# Mutating a minibinder against a cold-shock protein

The target is a cold-shock protein from Qipengyuania.

Target sequence: MIHYGKVETYDSEAQQGTIQPNAGGQPLSFRRVDLQQQAGEPRCETYFGYETWTKDDGETVAVHLRQLS

Starting binder sequence: SAEEVIKAVKGYISSTEELSQNQKNFLFSVMKKLLYKMERNGLPIDKKDMLSRFTPKKIRKIRDILRKYPDKDKKKAKNKIIDVLFSN

Predicted starting complex, target first:
Amino acid sequence: MIHYGKVETYDSEAQQGTIQPNAGGQPLSFRRVDLQQQAGEPRCETYFGYETWTKDDGETVAVHLRQLS
Amino acid sequence: SAEEVIKAVKGYISSTEELSQNQKNFLFSVMKKLLYKMERNGLPIDKKDMLSRFTPKKIRKIRDILRKYPDKDKKKAKNKIIDVLFSN
């Protein structure tokens, strides 16, 4: 299922950020390696479509992030 | 395909009475670029889903955005229009 959200934070040192779901709720973490077709770092306030994946520890993260705008 | 959905969106935008012709032209240019980018990036493109986002309330919000941000502020207007279309 494709979700849509907006990048809220990005940490260049950690190569990791957060995306705020359009539907609301808690921001989800994502890794730089899970950004598809992205030459550089994502800009805050840009929109992505993404899928969710639940890690072994129960945390839900955003994966397969594809830029919308 | 993006072209099929672009054609449907153009038809809808052309028929609305809420927007001036300049506003229709700008909104269509935003939608065309958006839909081609979604296709290029592998996001799902569905005609019914995309047209359903153009509710009367959202069209009025888009009109207000286009009145506030004239053509010289294209990037700001584009980002706000996308926010409206993809919000709840």

All structures and binding effects described here are computed predictions, not laboratory measurements.

## Step 1

Q: Binder loop residue Leu43 rests against the target's Gly49, Arg66 and Leu68, and Pro44 against its Ile2. Binder Asp64, in helix 4, has no lasting contact. What does L43F+P44G+D64E do?

A: The calculation strongly disfavors it and finds no reliable binding pose. A bulkier side chain or a looser loop could be responsible. The starting design remains the reference, the best so far, on which each step builds.

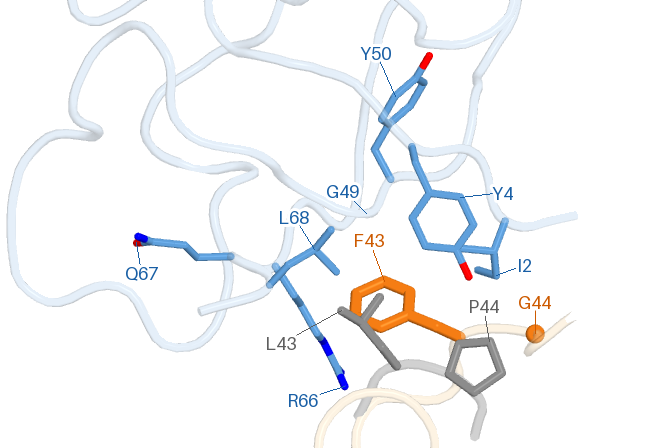
L43F+P44G near target Ile2, Gly49, Arg66 and Leu68, with old side chains gray, new ones orange and target residues blue. Here and below, any dashes link polar atoms that lie close in one sampled model; the description keeps to bonds found in a majority of the models.

## Step 2

Q: What happens when L43E alone replaces the leucine facing target Gly49, Arg66 and Leu68?

A: It is computed to be highly unfavorable, and the binder's placement becomes uncertain. Despite the nearby arginine, this site probably calls for nonpolar packing, which makes burying a carboxylate costly.

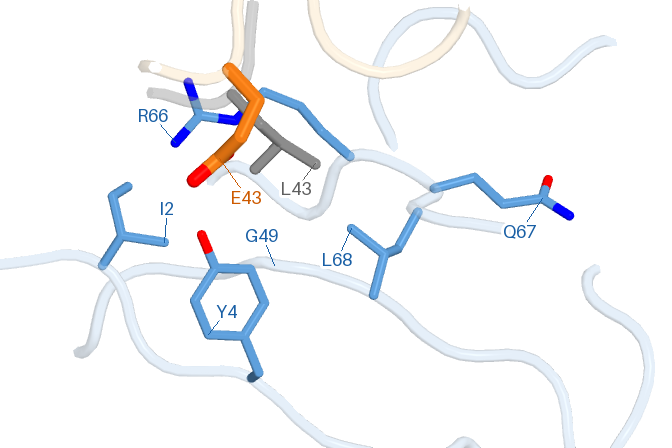
L43E overlaid on the reference pose, near target Gly49, Arg66 and Leu68.

## Step 3

Q: In the binder's tail, Phe86 lies against target Tyr4 and Leu68, and its backbone hydrogen-bonds to target Asn22. Binder Asn88 grazes target Asn22 and Ala23. How does L43I+F86Y+N88H fare?

A: It is strongly disfavored, with no dependable pose. Isoleucine's branching near the backbone or tyrosine's hydroxyl may disturb packing around target Leu68, but their effects cannot be separated.

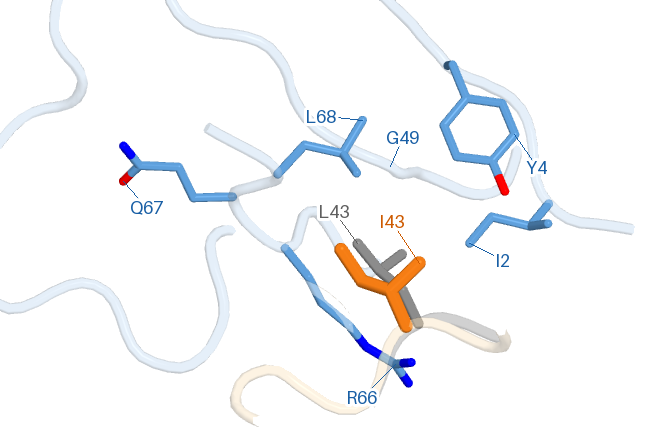
L43I beside target Gly49, Arg66 and Leu68.

## Step 4

Q: P44A+F86Y+N88L changes the same two tail positions and the proline touching target Ile2. What is predicted?

A: The combination is very unfavorable in the calculation, and no convincing complex forms. F86Y has now appeared in two disfavored variants, which casts suspicion on the hydroxyl without isolating it.

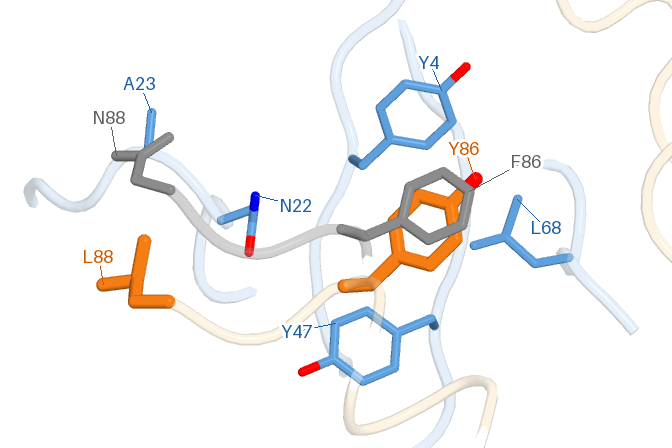
F86Y+N88L near target Tyr4, Asn22, Ala23 and Leu68.

## Step 5

Q: On binder helix 2, Leu34 contacts target Leu68, while Lys37 lies along target Gln67 and Ser69, hydrogen-bonding to the latter's backbone. What follows from L34I+K37A+P44L?

A: It is disfavored by the calculation, though less severely than the earlier variants. The pose is unreliable, possibly because alanine lacks lysine's reach or because the loop loses proline's rigidity.

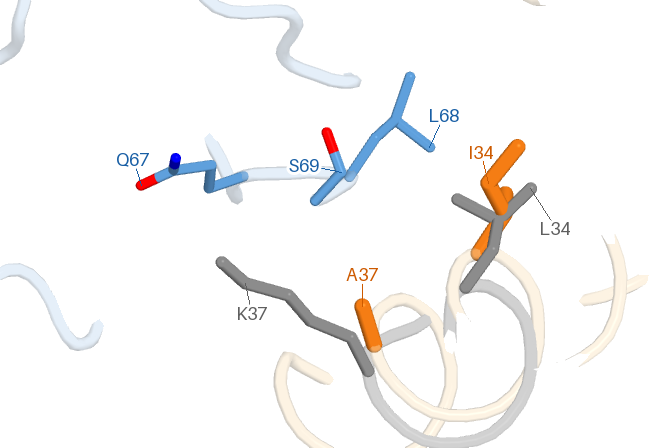
L34I+K37A near target Gln67, Leu68 and Ser69.

## Step 6

Q: Binder Arg40 in helix 2 brushes target Gln37, and binder Arg53 in helix 3 brushes target Tyr4. What if both change along with Leu34, in L34Y+R40K+R53Y?

A: The calculation strongly disfavors this set and cannot place the binder with confidence. A large ring at position 34 may crowd target Leu68, although the other mutations could contribute.

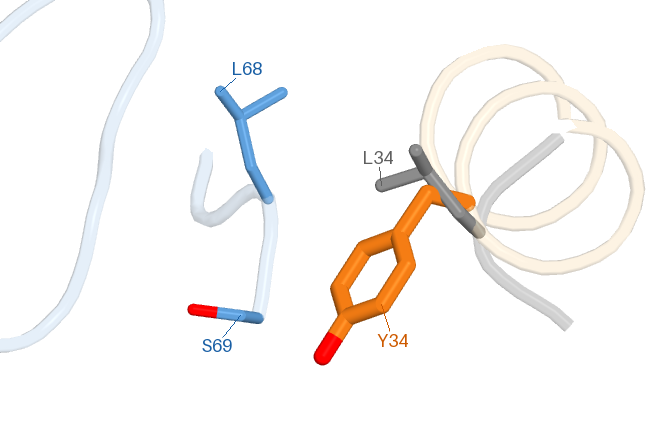
L34Y beside target Leu68 and Ser69.

## Step 7

Q: Asn79, in binder helix 5, has no consistent partner on the target. Does N79H matter?

A: It is computed to be about neutral, so the reference stays. The histidine only skims target Glu45 and Tyr47, probably too lightly to help.

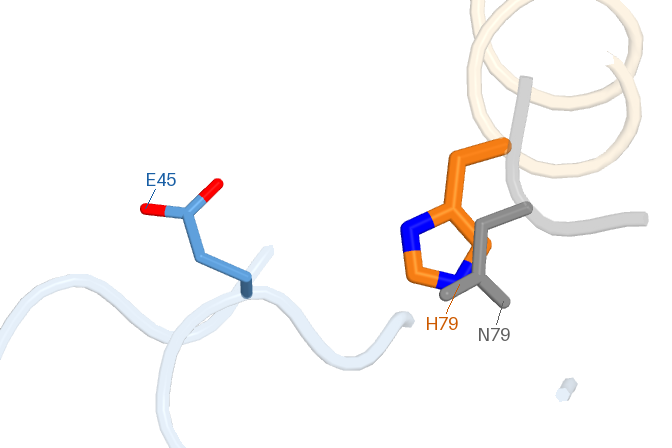
N79H near target Glu45.

## Step 8

Q: Met38, in binder helix 2, presses against target Leu68. What is the effect of M38L?

A: The swap is strongly disfavored and leaves no trustworthy pose. Both side chains are hydrophobic, so the fit likely depends on methionine's longer, unbranched shape.

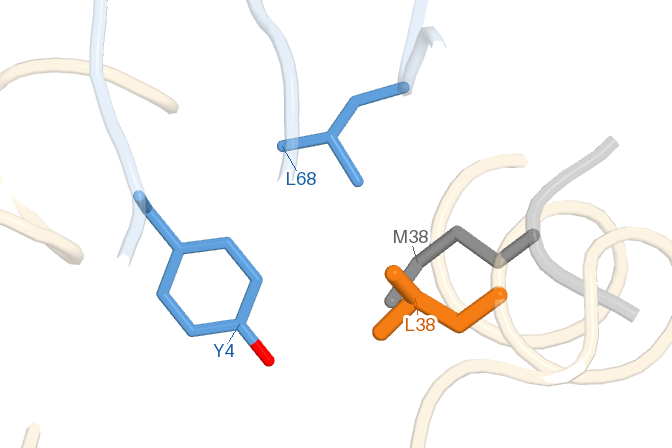
M38L near target Tyr4 and Leu68.

## Step 9

Q: F86H exchanges the binder ring that meets target Tyr4 and Leu68. How does it compare with the reference?

A: It is computed to be much less favorable, with the binding arrangement unresolved. Histidine is smaller and more polar than phenylalanine, and presumably covers this hydrophobic patch poorly.

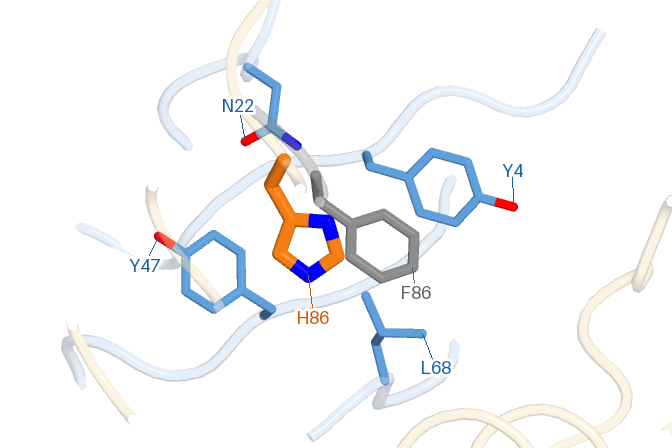
F86H among target Tyr4, Asn22, Tyr47 and Leu68.

## Step 10

Q: Binder Pro44 sits against target Ile2. What does P44E do on its own?

A: The calculation strongly disfavors it, and no clear pose emerges. Proline may supply both a nonpolar contact and a restrained loop shape, which would also fit the results with glycine, alanine and leucine here.

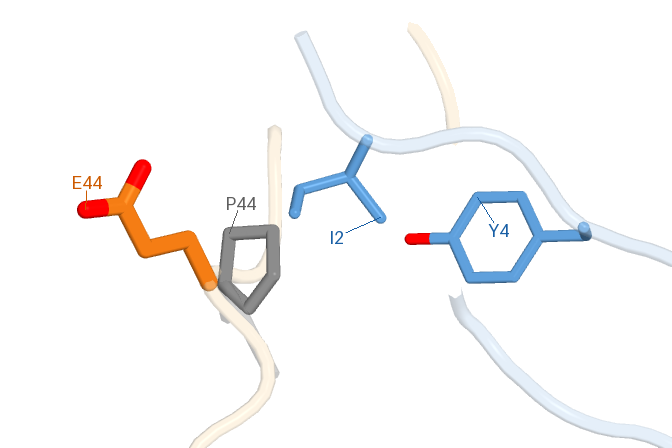
P44E near target Ile2 and Tyr4.

## Step 11

Q: L43K puts a positive charge where leucine meets target Gly49, Arg66 and Leu68. What is the result?

A: Lysine is computed to be highly unfavorable, with no secure placement. Repulsion from target Arg66 may contribute, but since both charges fare badly, lost nonpolar packing is the simpler explanation.

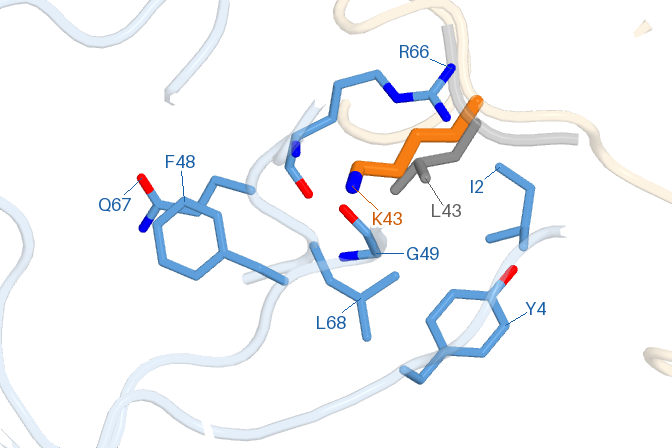
L43K overlaid on the reference pose, near target Gly49, Arg66 and Leu68.

## Step 12

Q: Binder Asp83, in helix 5, touches and hydrogen-bonds to target Tyr47. Binder Leu34 meets target Leu68, while Ser52 in binder helix 3 has no stable contact. How does L34I+S52K+D83E fare?

A: It is strongly favored by the calculation and becomes the reference. Glu83 keeps both interactions with target Tyr47, Ile34 only grazes target Leu68, and Lys52 finds no steady partner.

Elsewhere, binder Asn79 settles against target Tyr47, binder Lys75 is no longer near the like-charged target Arg43, and binder Lys37 loses its hydrogen bond to target Ser69. The longer glutamate may let helix 5 sit more comfortably, but this step cannot credit any single mutation.

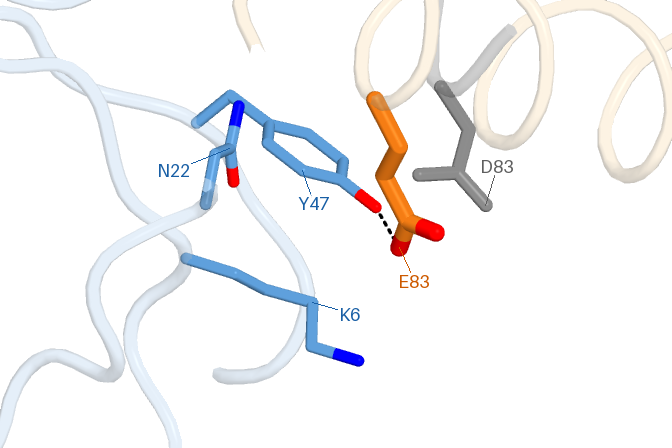
D83E near target Lys6, Asn22 and Tyr47.

## Step 13

Q: Binder Asn41 hydrogen-bonds to the backbone of target Gln67, and the backbone of binder Gly42 bonds to target Arg66. What about N41D+G42A+R53I, which also replaces the arginine skimming target Tyr4?

A: It is strongly disfavored and yields no credible pose. Aspartate lacks asparagine's side-chain hydrogen-bond donor, and alanine resists some turns that glycine allows, so either could disrupt the end of helix 2.

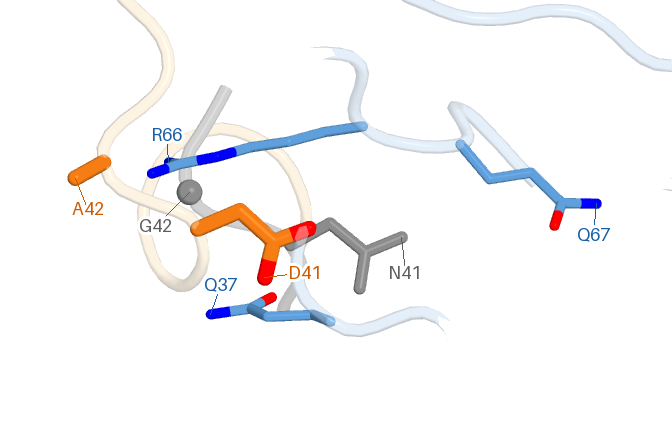
N41D+G42A near target Gln37, Arg66 and Gln67.

## Step 14

Q: Binder Asn79 now leans on target Tyr47. What happens with N79G?

A: The mutation is computed to be favorable and is carried forward in the new reference. The Gly79 backbone hydrogen-bonds to target Tyr47, suggesting that removing the side chain lets the tyrosine approach the helix.

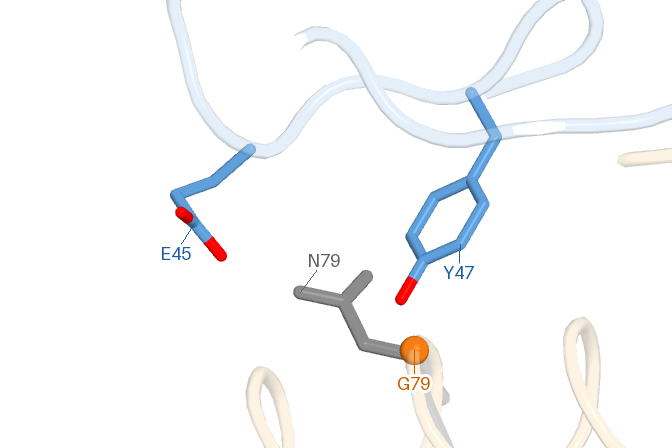
N79G near target Glu45 and Tyr47.

## Step 15

Q: Binder Met38 and Leu43 both contact target Leu68, while binder Arg40 just reaches target Gln37. What does M38A+R40K+L43M do?

A: The calculation strongly disfavors it. Met43 and Lys40 keep their predecessors' contacts, but Ala38 hardly reaches target Leu68. Binder Gly42 loses its bond to target Arg66, and binder Ser87 loses its packing against target Asn22. A gap at position 38 is a plausible cause, though Met43 may also shift the loop.

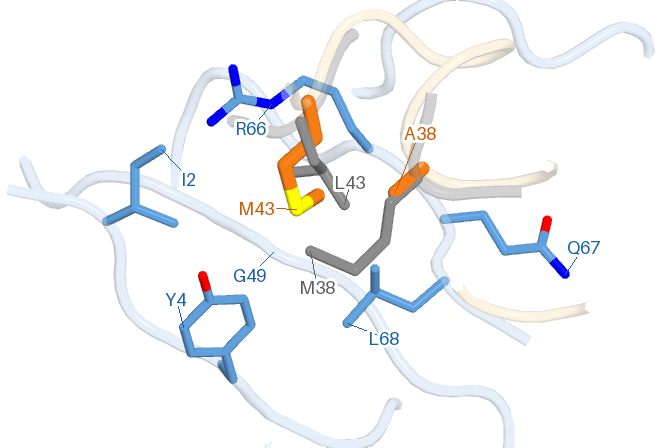
M38A+L43M near target Gly49, Arg66 and Leu68.

## Step 16

Q: Ser87, in the binder's tail, rests on target Asn22. How does S87A compare?

A: It is neither favored nor disfavored to any clear degree, and serine is kept. Alanine lightly touches target Asn22 and Ala23, so the hydroxyl seems to add little.

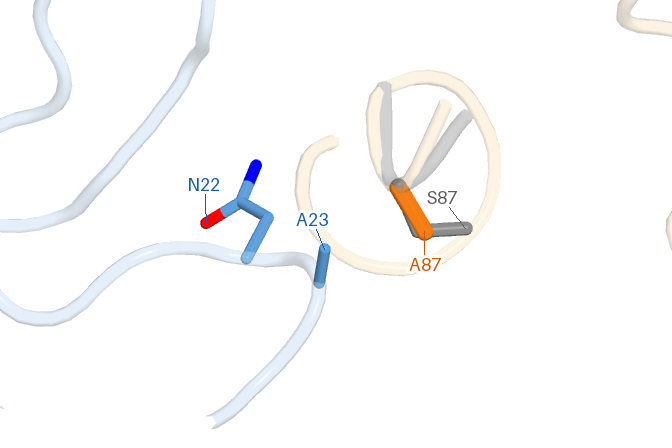
S87A beside target Asn22 and Ala23.

## Step 17

Q: Binder Arg40 makes only glancing contact with target Gln37. What comes of R40W?

A: The computed result is essentially unchanged, and the reference stands. Tryptophan makes the same faint contact, suggesting a peripheral position with little to pack against.

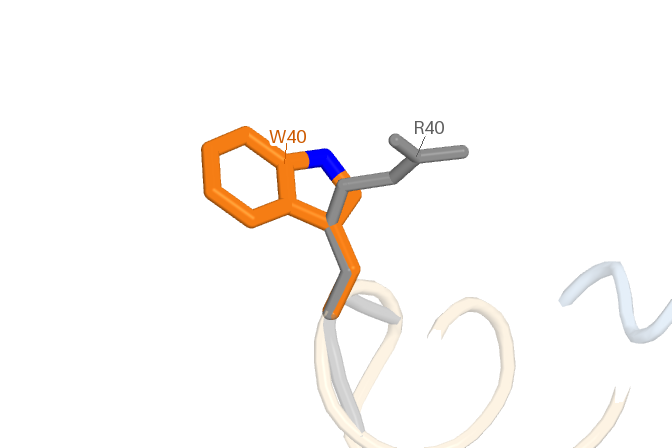
R40W, with no target residue near enough to be drawn.

## Step 18

Q: In the current reference, binder Glu83 forms a salt bridge with target Lys6, contacts target Asn22 and Tyr47, and hydrogen-bonds to that tyrosine. What does E83D do?

A: The reversal is computed to be highly unfavorable. Asp83 retains the tyrosine interactions but loses the other two partners, and binder Ser87 no longer packs against target Asn22. With charge unchanged, this single mutation points to glutamate's extra reach and supports a role for D83E in step 12.

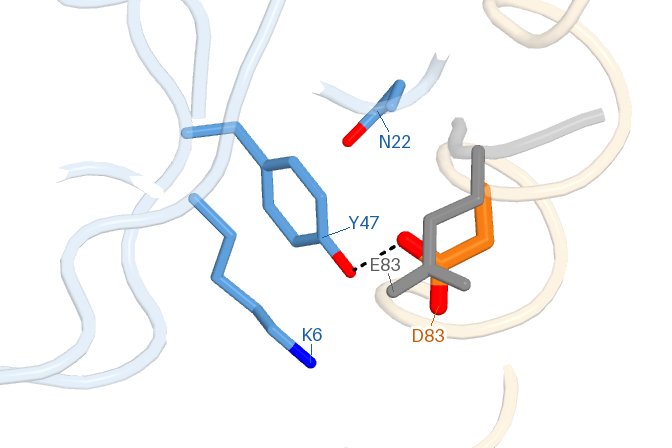
E83D near target Lys6, Asn22 and Tyr47.

## Step 19

Q: L43Y brings an aromatic side chain to leucine's place against target Gly49, Arg66 and Leu68. How does it fare?

A: It is strongly disfavored by the calculation. Tyr43 contacts target Ile2, Gly49 and Arg66 and hydrogen-bonds to the backbones of the last two. It gives up target Leu68, which binder Ile34 now packs against. Binder Glu83 loses its salt bridge, and binder Ser87 its packing against target Asn22. The larger ring may shift the whole binder, trading distant contacts for local ones.

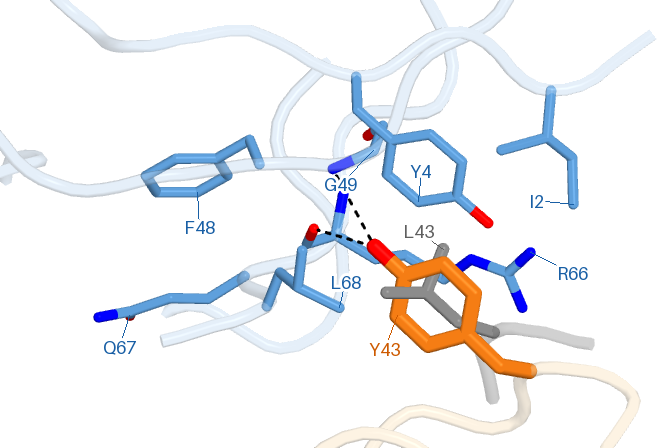
L43Y among target Ile2, Gly49, Arg66 and Leu68.

## What the predictions favor

The best design is the reference from step 14, carrying L34I+S52K+N79G+D83E. It is strongly favored over the start, and its interface is predicted with confidence.

Final binder sequence: SAEEVIKAVKGYISSTEELSQNQKNFLFSVMKKILYKMERNGLPIDKKDMLKRFTPKKIRKIRDILRKYPDKDKKKAKGKIIEVLFSN

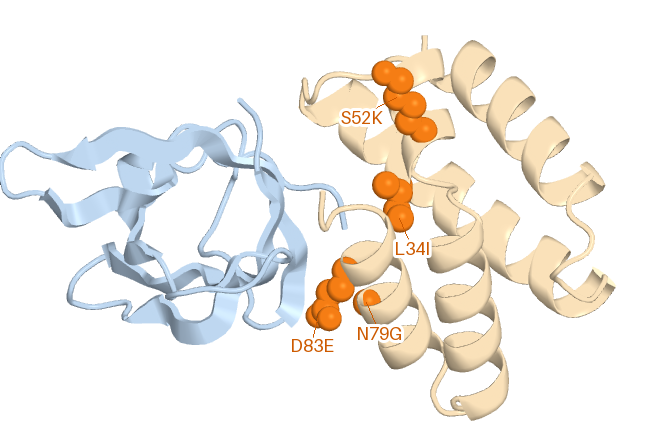
The final complex, with the target pale blue, the binder pale orange and side chains that differ from the start as orange spheres.

The predictions favor closely fitted nonpolar side chains over the target's Leu68, Tyr4, Ile2 and Gly49. The binder supplies flexible Met38, aliphatic Leu43, rigid Pro44 and aromatic Phe86. Alongside them, binder Lys37 packs against target Gln67 to Ser69, and binder Asn41 and Gly42 provide hydrogen bonds, though these three are tested only in combinations.

Around target Tyr47, the predictions favor glycine at binder position 79, leaving room for a backbone hydrogen bond, and glutamate at 83, long enough to reach target Lys6 as well. Binder positions 40 and 87 appear more tolerant, and the separate value of Ile34 and Lys52 is unknown.

The changes to avoid, by these calculations, are a charge or large ring at binder position 43, loss of proline at 44, a shorter side chain at 38 or 83, and a more polar ring at 86.